# Antibody Fv design against a Spirochaetota anti-sigma factor antagonist

Target, an anti-sigma factor antagonist from Spirochaetota (possibly a single domain): MEYHIEERKDVIIIYCQERLDINSSWSLEEEVMEKIDKNFKYFVFEFTNTQYISSSGIRVIVSTHNKLKSRGGALYLANPSDSVRVILKLVELEGILNIVDSLETALNAINEKRK

Starting Fv, heavy chain (HC) and light chain (LC), each numbered sequentially: VH: DVQLQESGPSLVKPSQTLSLTCSVTGDSVSDSSSSWIRKFPGNRLEYMGFVDEWGDTYYNPSLKSRISITRDTSKNQYYLDLNSVTTEDTATYYCANRRIRYWGQGTLVTVSA VL: DIVLTQSPATLSVTPGNSVSLSCRASQSVSKYLHWYQQKSHESPRLLIKYASELESGIPSRFSGSGSGTDFTLSINSVETEDFGMYFCQQASRPLVTFGGGTKLEIK

The two are predicted to dock like this:
């Protein structure tokens, strides 16, 4: 299953699927790593349509967060649903990850970080 | 640069366990994942499975009852165990990273009485 | 399992001519299709990733195209070092699968 991906300058925006299960998480990691290999450092995972994240999805999110942070970049999670927020809180990641309530908030935060 | 190198016996008897080691340099196994792939006589490639940086595994369903992939972070190594081998397990065995960009040199294992 | 069918099984070519190798998937793999070259006594080498992206260090005479179920590897003006096996590989699911290979040999 293919992800809708948008590139705005040096920011990669990945529109995540309804479920981040083992298969879609596999594909997500492939897309992320390929863009990191091309020296992109700023990513947004757009969760408007995402209702469920598996343990595989959580691991990709955490791995991506850590990889980008070590390279002076950042990952933002935009528009998480209430169900996704509950999952992130349960696994104690809500305070660690950069969670924002809109794509534009994520883009503004990235712009400020680059200054 | 990441380098992968397989080691282990070149001959295994039927019904025994085939055990191989993948030694990693240029990366830490605590932060990475590895795959095992084999190539049969006749050039057919088969993906066997992986172990990830969390220690969780995925195995090819055709091998699931016989395969174990593990790691030792203190030795920076991955391991393949394949139980109850037959002559049909004769192949060249490779370790590779999860994305299958880097391959080891491969090691031929013959299963013969 | 996603079955990848490569054709032809063997392709004989005179150096300098161009060839195309086919890989067909039993179900859609989107763009998650990679091509490898394997010469005798060597490990596989990645040529093309994501159907059409040339891997760094691979000569520009190699190119890839396709999406979904039908994919093509093209070699423009084959050189003597290009002879060997070519495999496609899908990465759309955790159970990675490979095609049966195409042997490229001198005519």
């Amino acid at each position: 299953m293919e992800y809708h991906i948008e590139e705005r300058k040096d920011v990669i925006i990945i529109y995540c699927q309804e479920r981040l299960d083992i298969n879609s998480s596999w594909s997500l990691e492939e897309e992320v790593m390929e863009k990191i290999d091309k020296n992109f450092k700023y990513f947004v995972f757009e969760f408007t349509n995402t209702q469920y994240i598996s343990s595989s999805g959580i691991r990709v999110i955490v791995s991506t967060h850590n990889k980008l942070k070590s390279r002076g970049g950042a990952l933002y999670l935009a528009n998480p649903s209430d169900s996704v927020r509950v999952i992130l809180k349960l696994v104690e990641l809500e305070g660690i990850l950069n969670i924002v309530d809109s794509l534009e908030t994520a883009l503004n935060a990235i712009n400020e970080k680059r200054k | 640069d990441v380098q992968l190198q397989e080691s282990g016996p070149s001959l295994v008897k039927p019904s025994q366990t085939l055990s191989l080691t993948c030694s990693v340099t240029g990366d830490s196994v605590s932060d990475s994942s590895s795959s095992w792939i084999r190539k049969f006589p006749g050039n057919r490639l088969e993906y066997m499975g992986f172990v990830d940086e969390w220690g969780d595994t995925y195995y090819n369903p055709s091998l699931k009852s016989r395969i174990s992939i593990t790691r030792d972070t203190s030795k920076n190594q991955y391991y393949l165990d394949l139980n109850s081998v037959t002559t049909e397990d004769t192949a060249t065995y490779y370790c590779a990273n999860r994305r299958i960009r880097y391959w080891g040199q491969g090691t031929l294992v013959t299963v013969s009485a | 399992d996603i079955v990848l069918t490569q054709s032809p099984a063997t392709l004989s070519v005179t150096p300098g001519n161009s060839v195309s190798l086919s890989c067909r998937a039993s179900q859609s793999v989107s763009k998650y299709l990679h091509w490898y070259q394997q010469k005798s006594h060597e490990s596989p080498r990645l040529l093309i990733k994501y159907a059409s992206e040339l891997e760094s260090g691979i000569p520009s005479r190699f190119s890839g195209s396709g999406s979904g179920t039908d994919f093509t590897l093209s070699i423009n003006s084959v050189e003597t070092e290009d002879f060997g096996m070519y495999f496609c590989q899908q990465a759309s699911r955790p159970l990675v699968t490979f095609g049966g290979g195409t042997k490229l040999e001198i005519k």

All structures and binding effects described here come from computation, not from measurement.

## The LC loops and HC CDR-H2

Step 1 makes LC A91R in the starting design, the initial template, and predicted binding is essentially unchanged. The arginine keeps the backbone hydrogen bond to target W26 and adds packing and a salt bridge with target E30. That glutamate already pairs with HC R99 and R101, so another positive charge may be redundant. A91 stays.

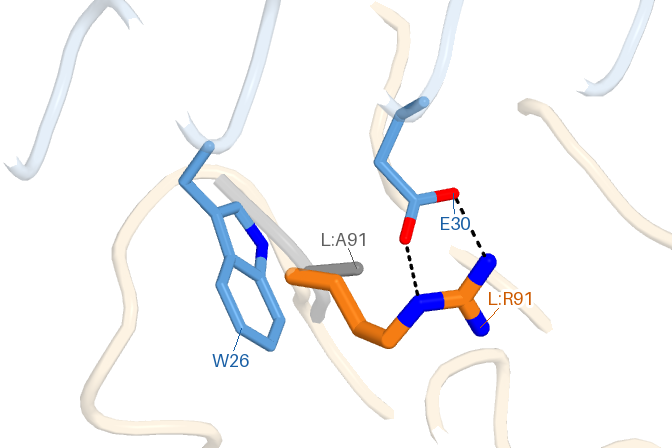
LC A91R beside target W26 and E30, with the old side chain gray, the new one orange and target residues blue. These views use one predicted model apiece and draw its polar contacts as dashes; the text goes by what most predictions agree on, which may be fewer bonds.

Step 2 combines HC F50L/D52S with LC Y32H/K49D, for a large predicted loss. No reliable complex emerges, and the set is dropped. In the template, HC F50 rests against target W26, HC D52 pairs with target R59, LC Y32 meets target S27 and E31, and LC K49 pairs with target E34. Putting an acid beside E34 is plausibly costly, but the replacements cannot be judged separately.

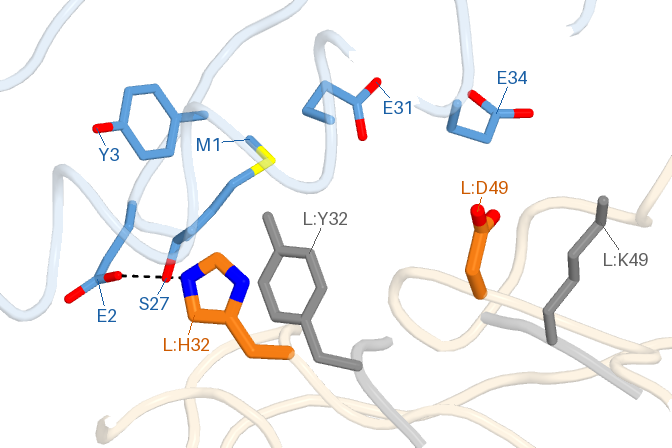
LC Y32H/K49D near target S27, E31 and E34.

In step 3, LC Y50A leaves predicted binding about level. The tyrosine hydrogen-bonds to target E30 and lies against E30 and E34, whereas alanine makes no lasting contact. The contacts do not explain why this costs so little. The template keeps Y50.

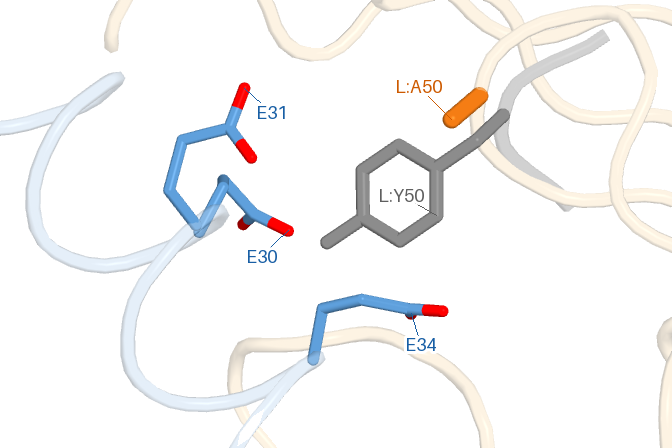
LC Y50A with target E30, E31 and E34.

## CDR-H3, CDR-L1 and CDR-L3

Step 4, HC R99K with LC R93Y, is predicted to impair binding severely and is set aside. The variant has no dependable pose. In the template, HC R99 forms salt bridges with target E30, E34 and D37 and leans on M33, while LC R93 only grazes target N23 and W26. Lysine keeps the charge but lacks arginine's broad hydrogen-bonding group, which may matter among clustered acids. The tyrosine could also be responsible.

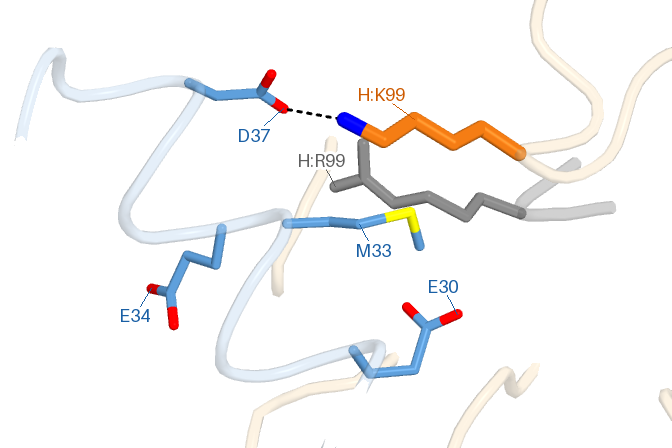
HC R99K among target E30, M33, E34 and D37.

With LC A91L in step 5, predicted binding hardly moves. The backbone bond to target W26 persists, and leucine adds packing against target E30. As with arginine, extra bulk here seems tolerated but unrewarded, and A91 remains.

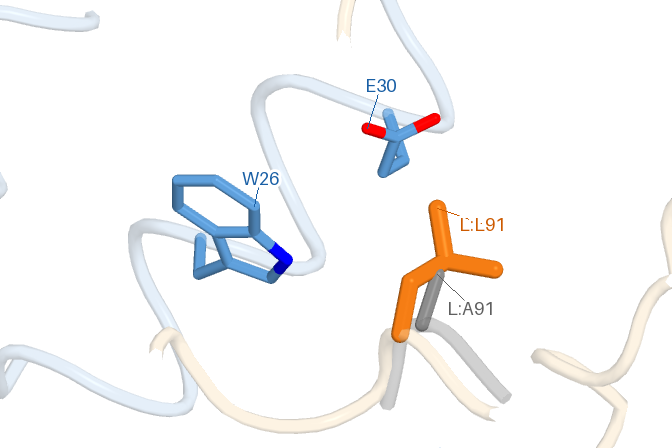
LC A91L beside target W26 and E30.

Step 6 tests LC K31N/R93K, and predicted binding is far weaker. No convincing pose is found, so neither replacement is kept. Asparagine cannot reproduce the salt bridge from LC K31 to target E31. That is a likelier cause than altering the marginal contacts of LC R93, although the pair is not separated.

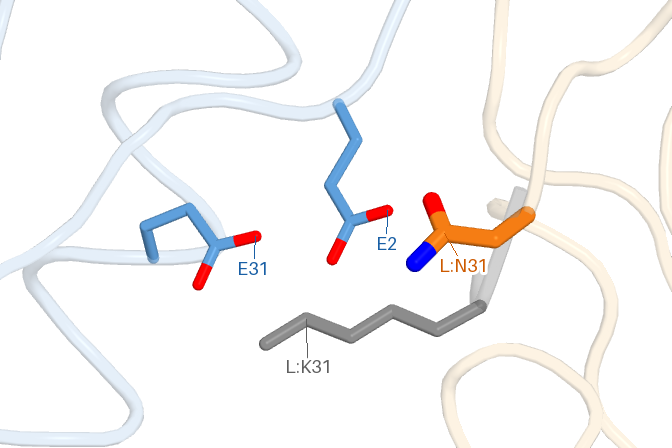
LC K31N near target E2 and E31.

LC R93T, in step 7, brings no appreciable predicted change and is not adopted. Threonine brushes target N23 and W26 just as arginine does. The positive charge appears dispensable here, which points suspicion toward the partner replacements in steps 4 and 6, without clearing tyrosine or lysine at LC 93.

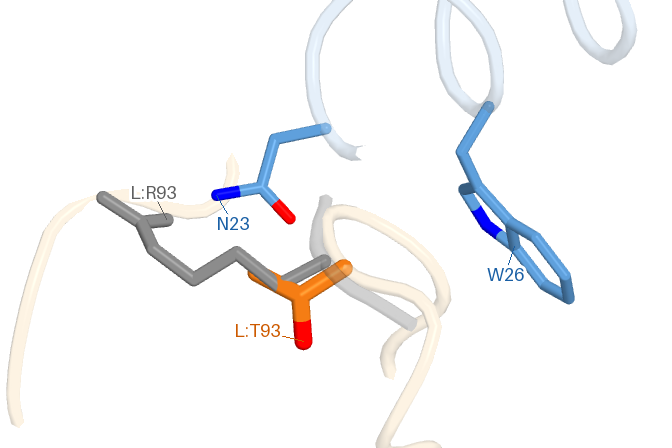
LC R93T beside target N23 and W26.

## CDR-H1, CDR-L1 and the loops around target W26

Step 8 introduces HC S33H and gives a predicted gain. Serine has no steady partner, but the histidine ring packs against target W26, probably filling space beside the exposed indole.

Other contacts shift too. The HC D31 backbone bonds to target K67, HC R98 trades its salt bridge with target E29 for one with D37, and HC R99 releases D37. A new bond from HC E53 to target S63 also appears in neutral steps 1 and 3, so it is unlikely to explain the gain. This variant becomes the template.

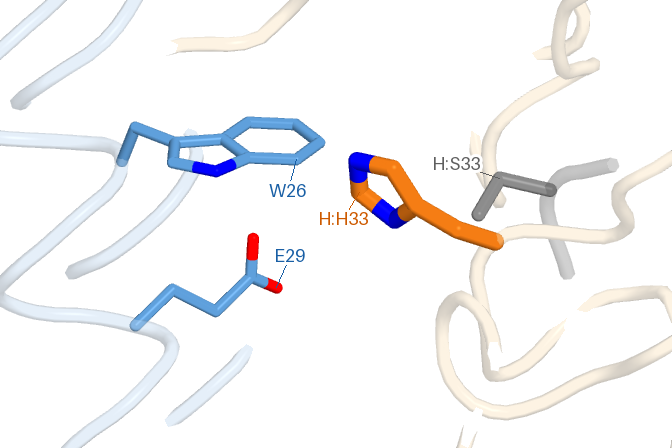
HC S33H beside target W26 and E29.

Step 9, LC S30R, is predicted to impair binding. Serine scarcely reaches target M1 and E2, while arginine packs against both and bonds to the M1 backbone. Meanwhile HC R98 loses target D37 and HC R99 loses target W26. Contacts at the target's N-terminus may be a poor exchange for these more central ones, and S30 is retained.

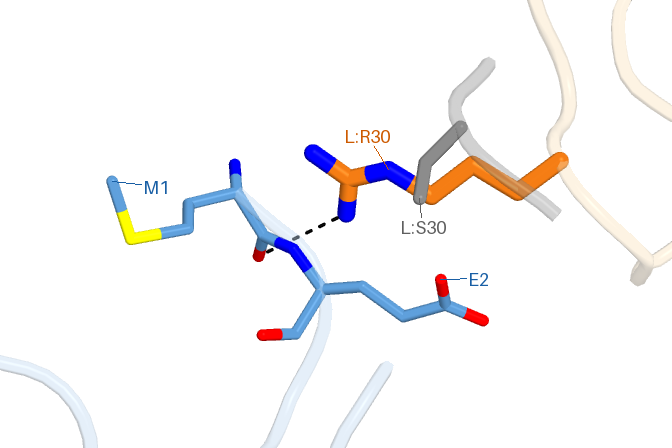
LC S30R with target M1 and E2.

Pairing HC R99K with LC P94L in step 10 produces a large predicted loss. No credible pose results, and the template stands. There, HC R99 bonds to the target W26 backbone, packs on W26 and M33, and pairs with E29 and E30. LC P94 sits against target I22 and W26. Lysine again accompanies a loss, but removing proline could also loosen CDR-L3.

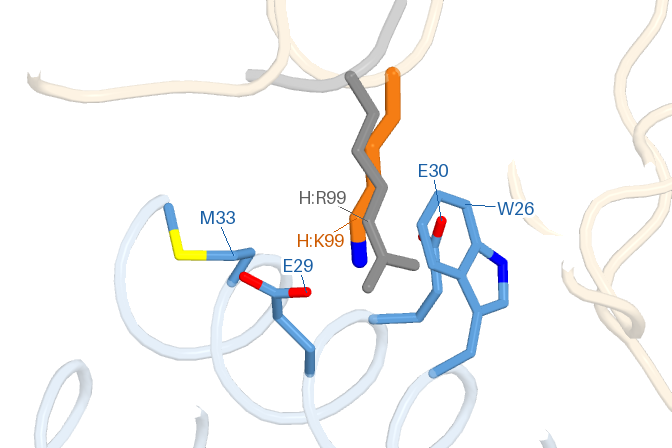
HC R99K with target W26, E29, E30 and M33.

Step 11 joins HC H33V to LC S30Y/Y32M/S92N, and predicted binding is much weaker. HC V33 loses the contact with target W26. LC M32 still touches target E31, but gives up the hydrogen bond to it and the packing on S27. LC Y30 gains packing on target M1 and E2, and LC N92 bonds to target S27, without compensating. Losing the histidine fits step 8, though its share is unknown. Nothing is carried forward.

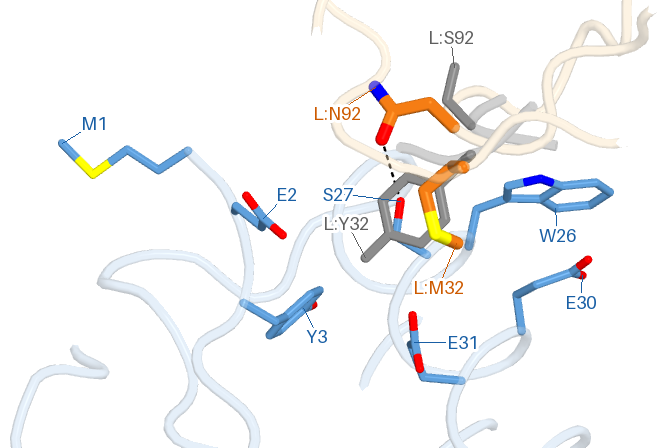
LC Y32M/S92N near target W26, S27, E30 and E31.

## CDR-H3 and the target's acidic helix

For step 12, HC R99Y with LC P94V, the predicted loss is large. The variant cannot be placed reliably and is discarded. Tyrosine cannot form salt bridges with target E29 and E30, and valine lacks the proline ring that meets target I22 and W26. Either could matter.

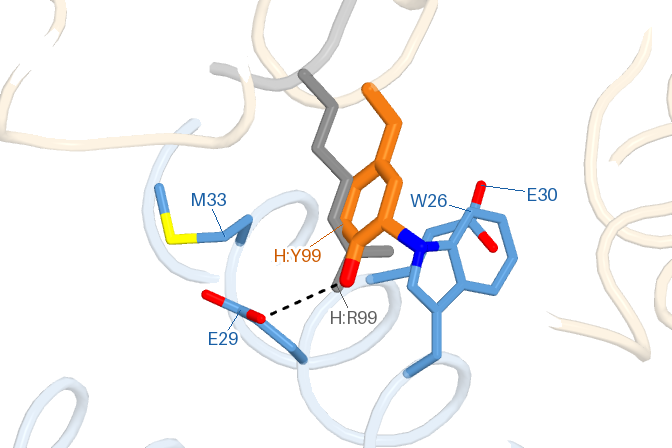
HC R99Y with target W26, E29, E30 and M33.

Step 13 makes HC R99A together with LC K31F/Y32K/Y50F, which is predicted to impair binding greatly. HC A99 only skims target E30, and HC R98 leaves target D37 for W26 and E29. LC F31 loses target E2 and E31, although LC K32 takes over the E31 salt bridge. LC F50 packs along target E30, E31 and E34. Removing charge from an acidic face is a plausible cause, and the template is unchanged.

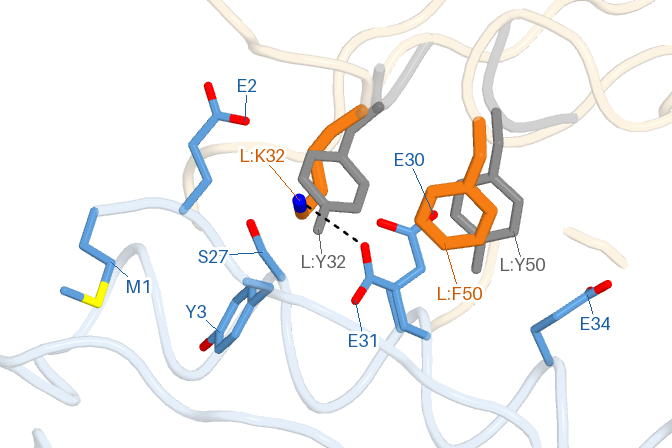
LC Y32K/Y50F near target S27, E30, E31 and E34.

Predicted binding after HC R98N/R101N, step 14, is weaker. Both arginines pair with target D37 in the template, and neither of the shorter, neutral asparagines holds a contact. HC R99 also loses target W26. The acidic patch seems to favor long, positive side chains, and both arginines stay.

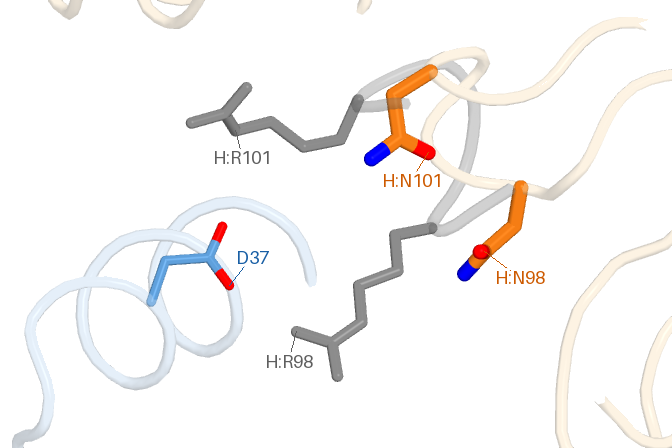
HC R98N/R101N near target D37.

## The LC loops, CDR-H3 and CDR-H2

Step 15, LC Y32F/A91S/S92A/R93Q, is predicted to improve binding. LC F32 gives up the hydrogen bond to target E31 but packs against E30 and E31. LC S91 keeps the backbone bond to target W26 and adds a hydrogen bond to E30, which a small hydroxyl suits. LC A92 remains peripheral, and LC Q93 preserves the backbone bond to W26.

Across the interface, HC E53 gains a salt bridge to target R59 as HC D56 loses its own, and HC R98 releases target D37. No single replacement can be credited, and all four enter the template.

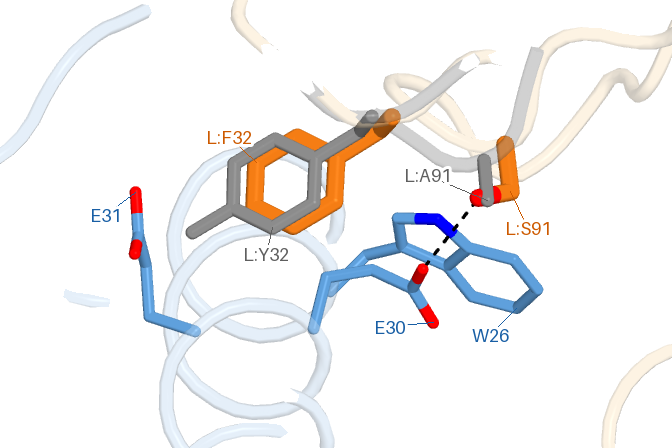
LC Y32F/A91S with target W26, E30 and E31, the two designs superimposed.

Step 16 couples HC R99L with LC S30Y, and a large predicted loss follows. There is no trustworthy pose, and the pair is rejected. Leucine cannot replace the salt bridges from HC R99 to target E29 and E30. Tyrosine adds bulk where LC S30 hardly meets target E2, and may contribute as well.

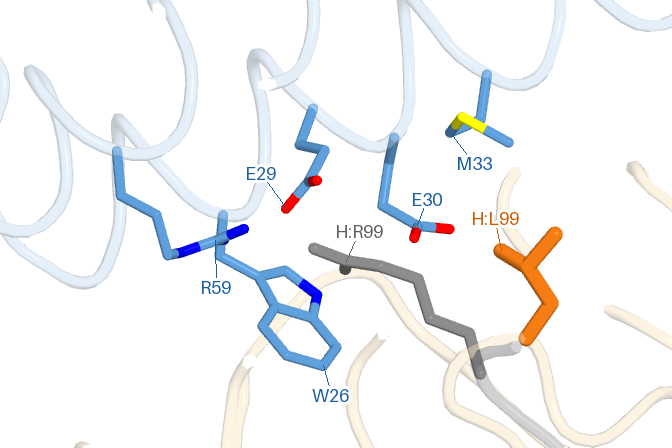
HC R99L near target W26, E29 and E30, the two designs superimposed.

With HC W54F and LC Y50F in step 17, predicted binding is stronger. HC F54 keeps the packing on target R59 and V62 and exchanges I58 for S63. LC F50 lies along target E30, E31 and E34, where tyrosine in the template packs only on E34.

HC D56 regains target R59 as HC D52 and E53 release it. HC R98 recovers target D37, and HC R99 again bonds to the target W26 backbone. The smaller rings may let both chains seat more closely, though their effects are not separated. Both replacements are kept.

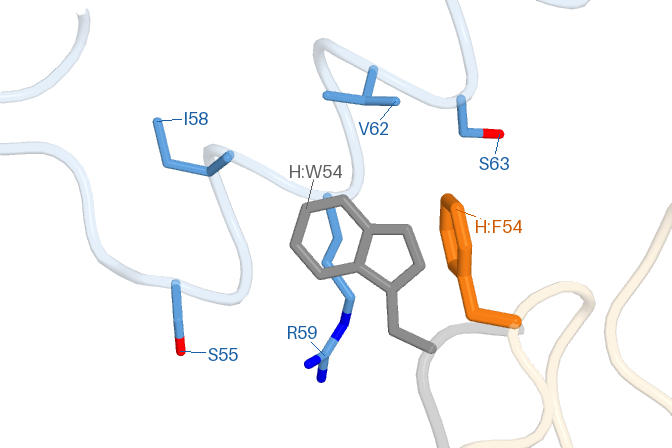
HC W54F with target I58, R59, V62 and S63.

## The resulting interface

The best design overall carries HC S33H/W54F and LC Y32F/Y50F/A91S/S92A/R93Q. It shows a large predicted gain over the start, with a confidently modelled interface.

Final Fv: VH: DVQLQESGPSLVKPSQTLSLTCSVTGDSVSDSHSSWIRKFPGNRLEYMGFVDEFGDTYYNPSLKSRISITRDTSKNQYYLDLNSVTTEDTATYYCANRRIRYWGQGTLVTVSA VL: DIVLTQSPATLSVTPGNSVSLSCRASQSVSKFLHWYQQKSHESPRLLIKFASELESGIPSRFSGSGSGTDFTLSINSVETEDFGMYFCQQSAQPLVTFGGGTKLEIK

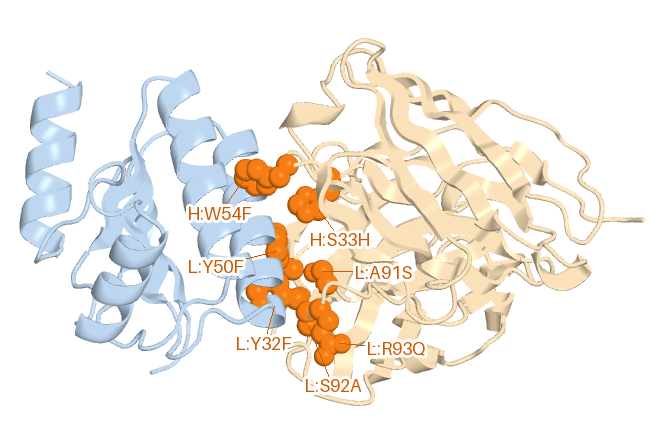
The whole final complex, with the target pale blue, the binder pale orange and side chains that differ from the start as orange spheres.

The predictions favor surrounding target W26 with rings at HC H33, HC F50 and LC P94, alongside backbone bonds from LC 91 and 93. Of the retained replacements, only HC S33H shows a predicted gain on its own.

The target's acidic helix favors positive partners: HC R99 at E29 and E30, HC R98 at D37, LC K31 at E31 and LC K49 at E34. Phenylalanines at LC 32 and 50 suit packing along this helix, with a small serine at LC 91 bonding to E30. The target's basic residues call for acids, with HC D56 at R59, HC E53 at K67 and LC E53 at K38. HC F54 covers target R59, V62 and S63.

The predictions argue against replacing HC R99, even with lysine. Every such variant shows a large predicted loss, though each carries other replacements too. Changes at LC K31 and P94 look risky with the same caveat, and neutralizing HC R98 and R101 together is disfavored. Added bulk at LC 91 offers no predicted gain, and every variant with a larger LC 30 reaching toward the target's N-terminus has weaker predicted binding.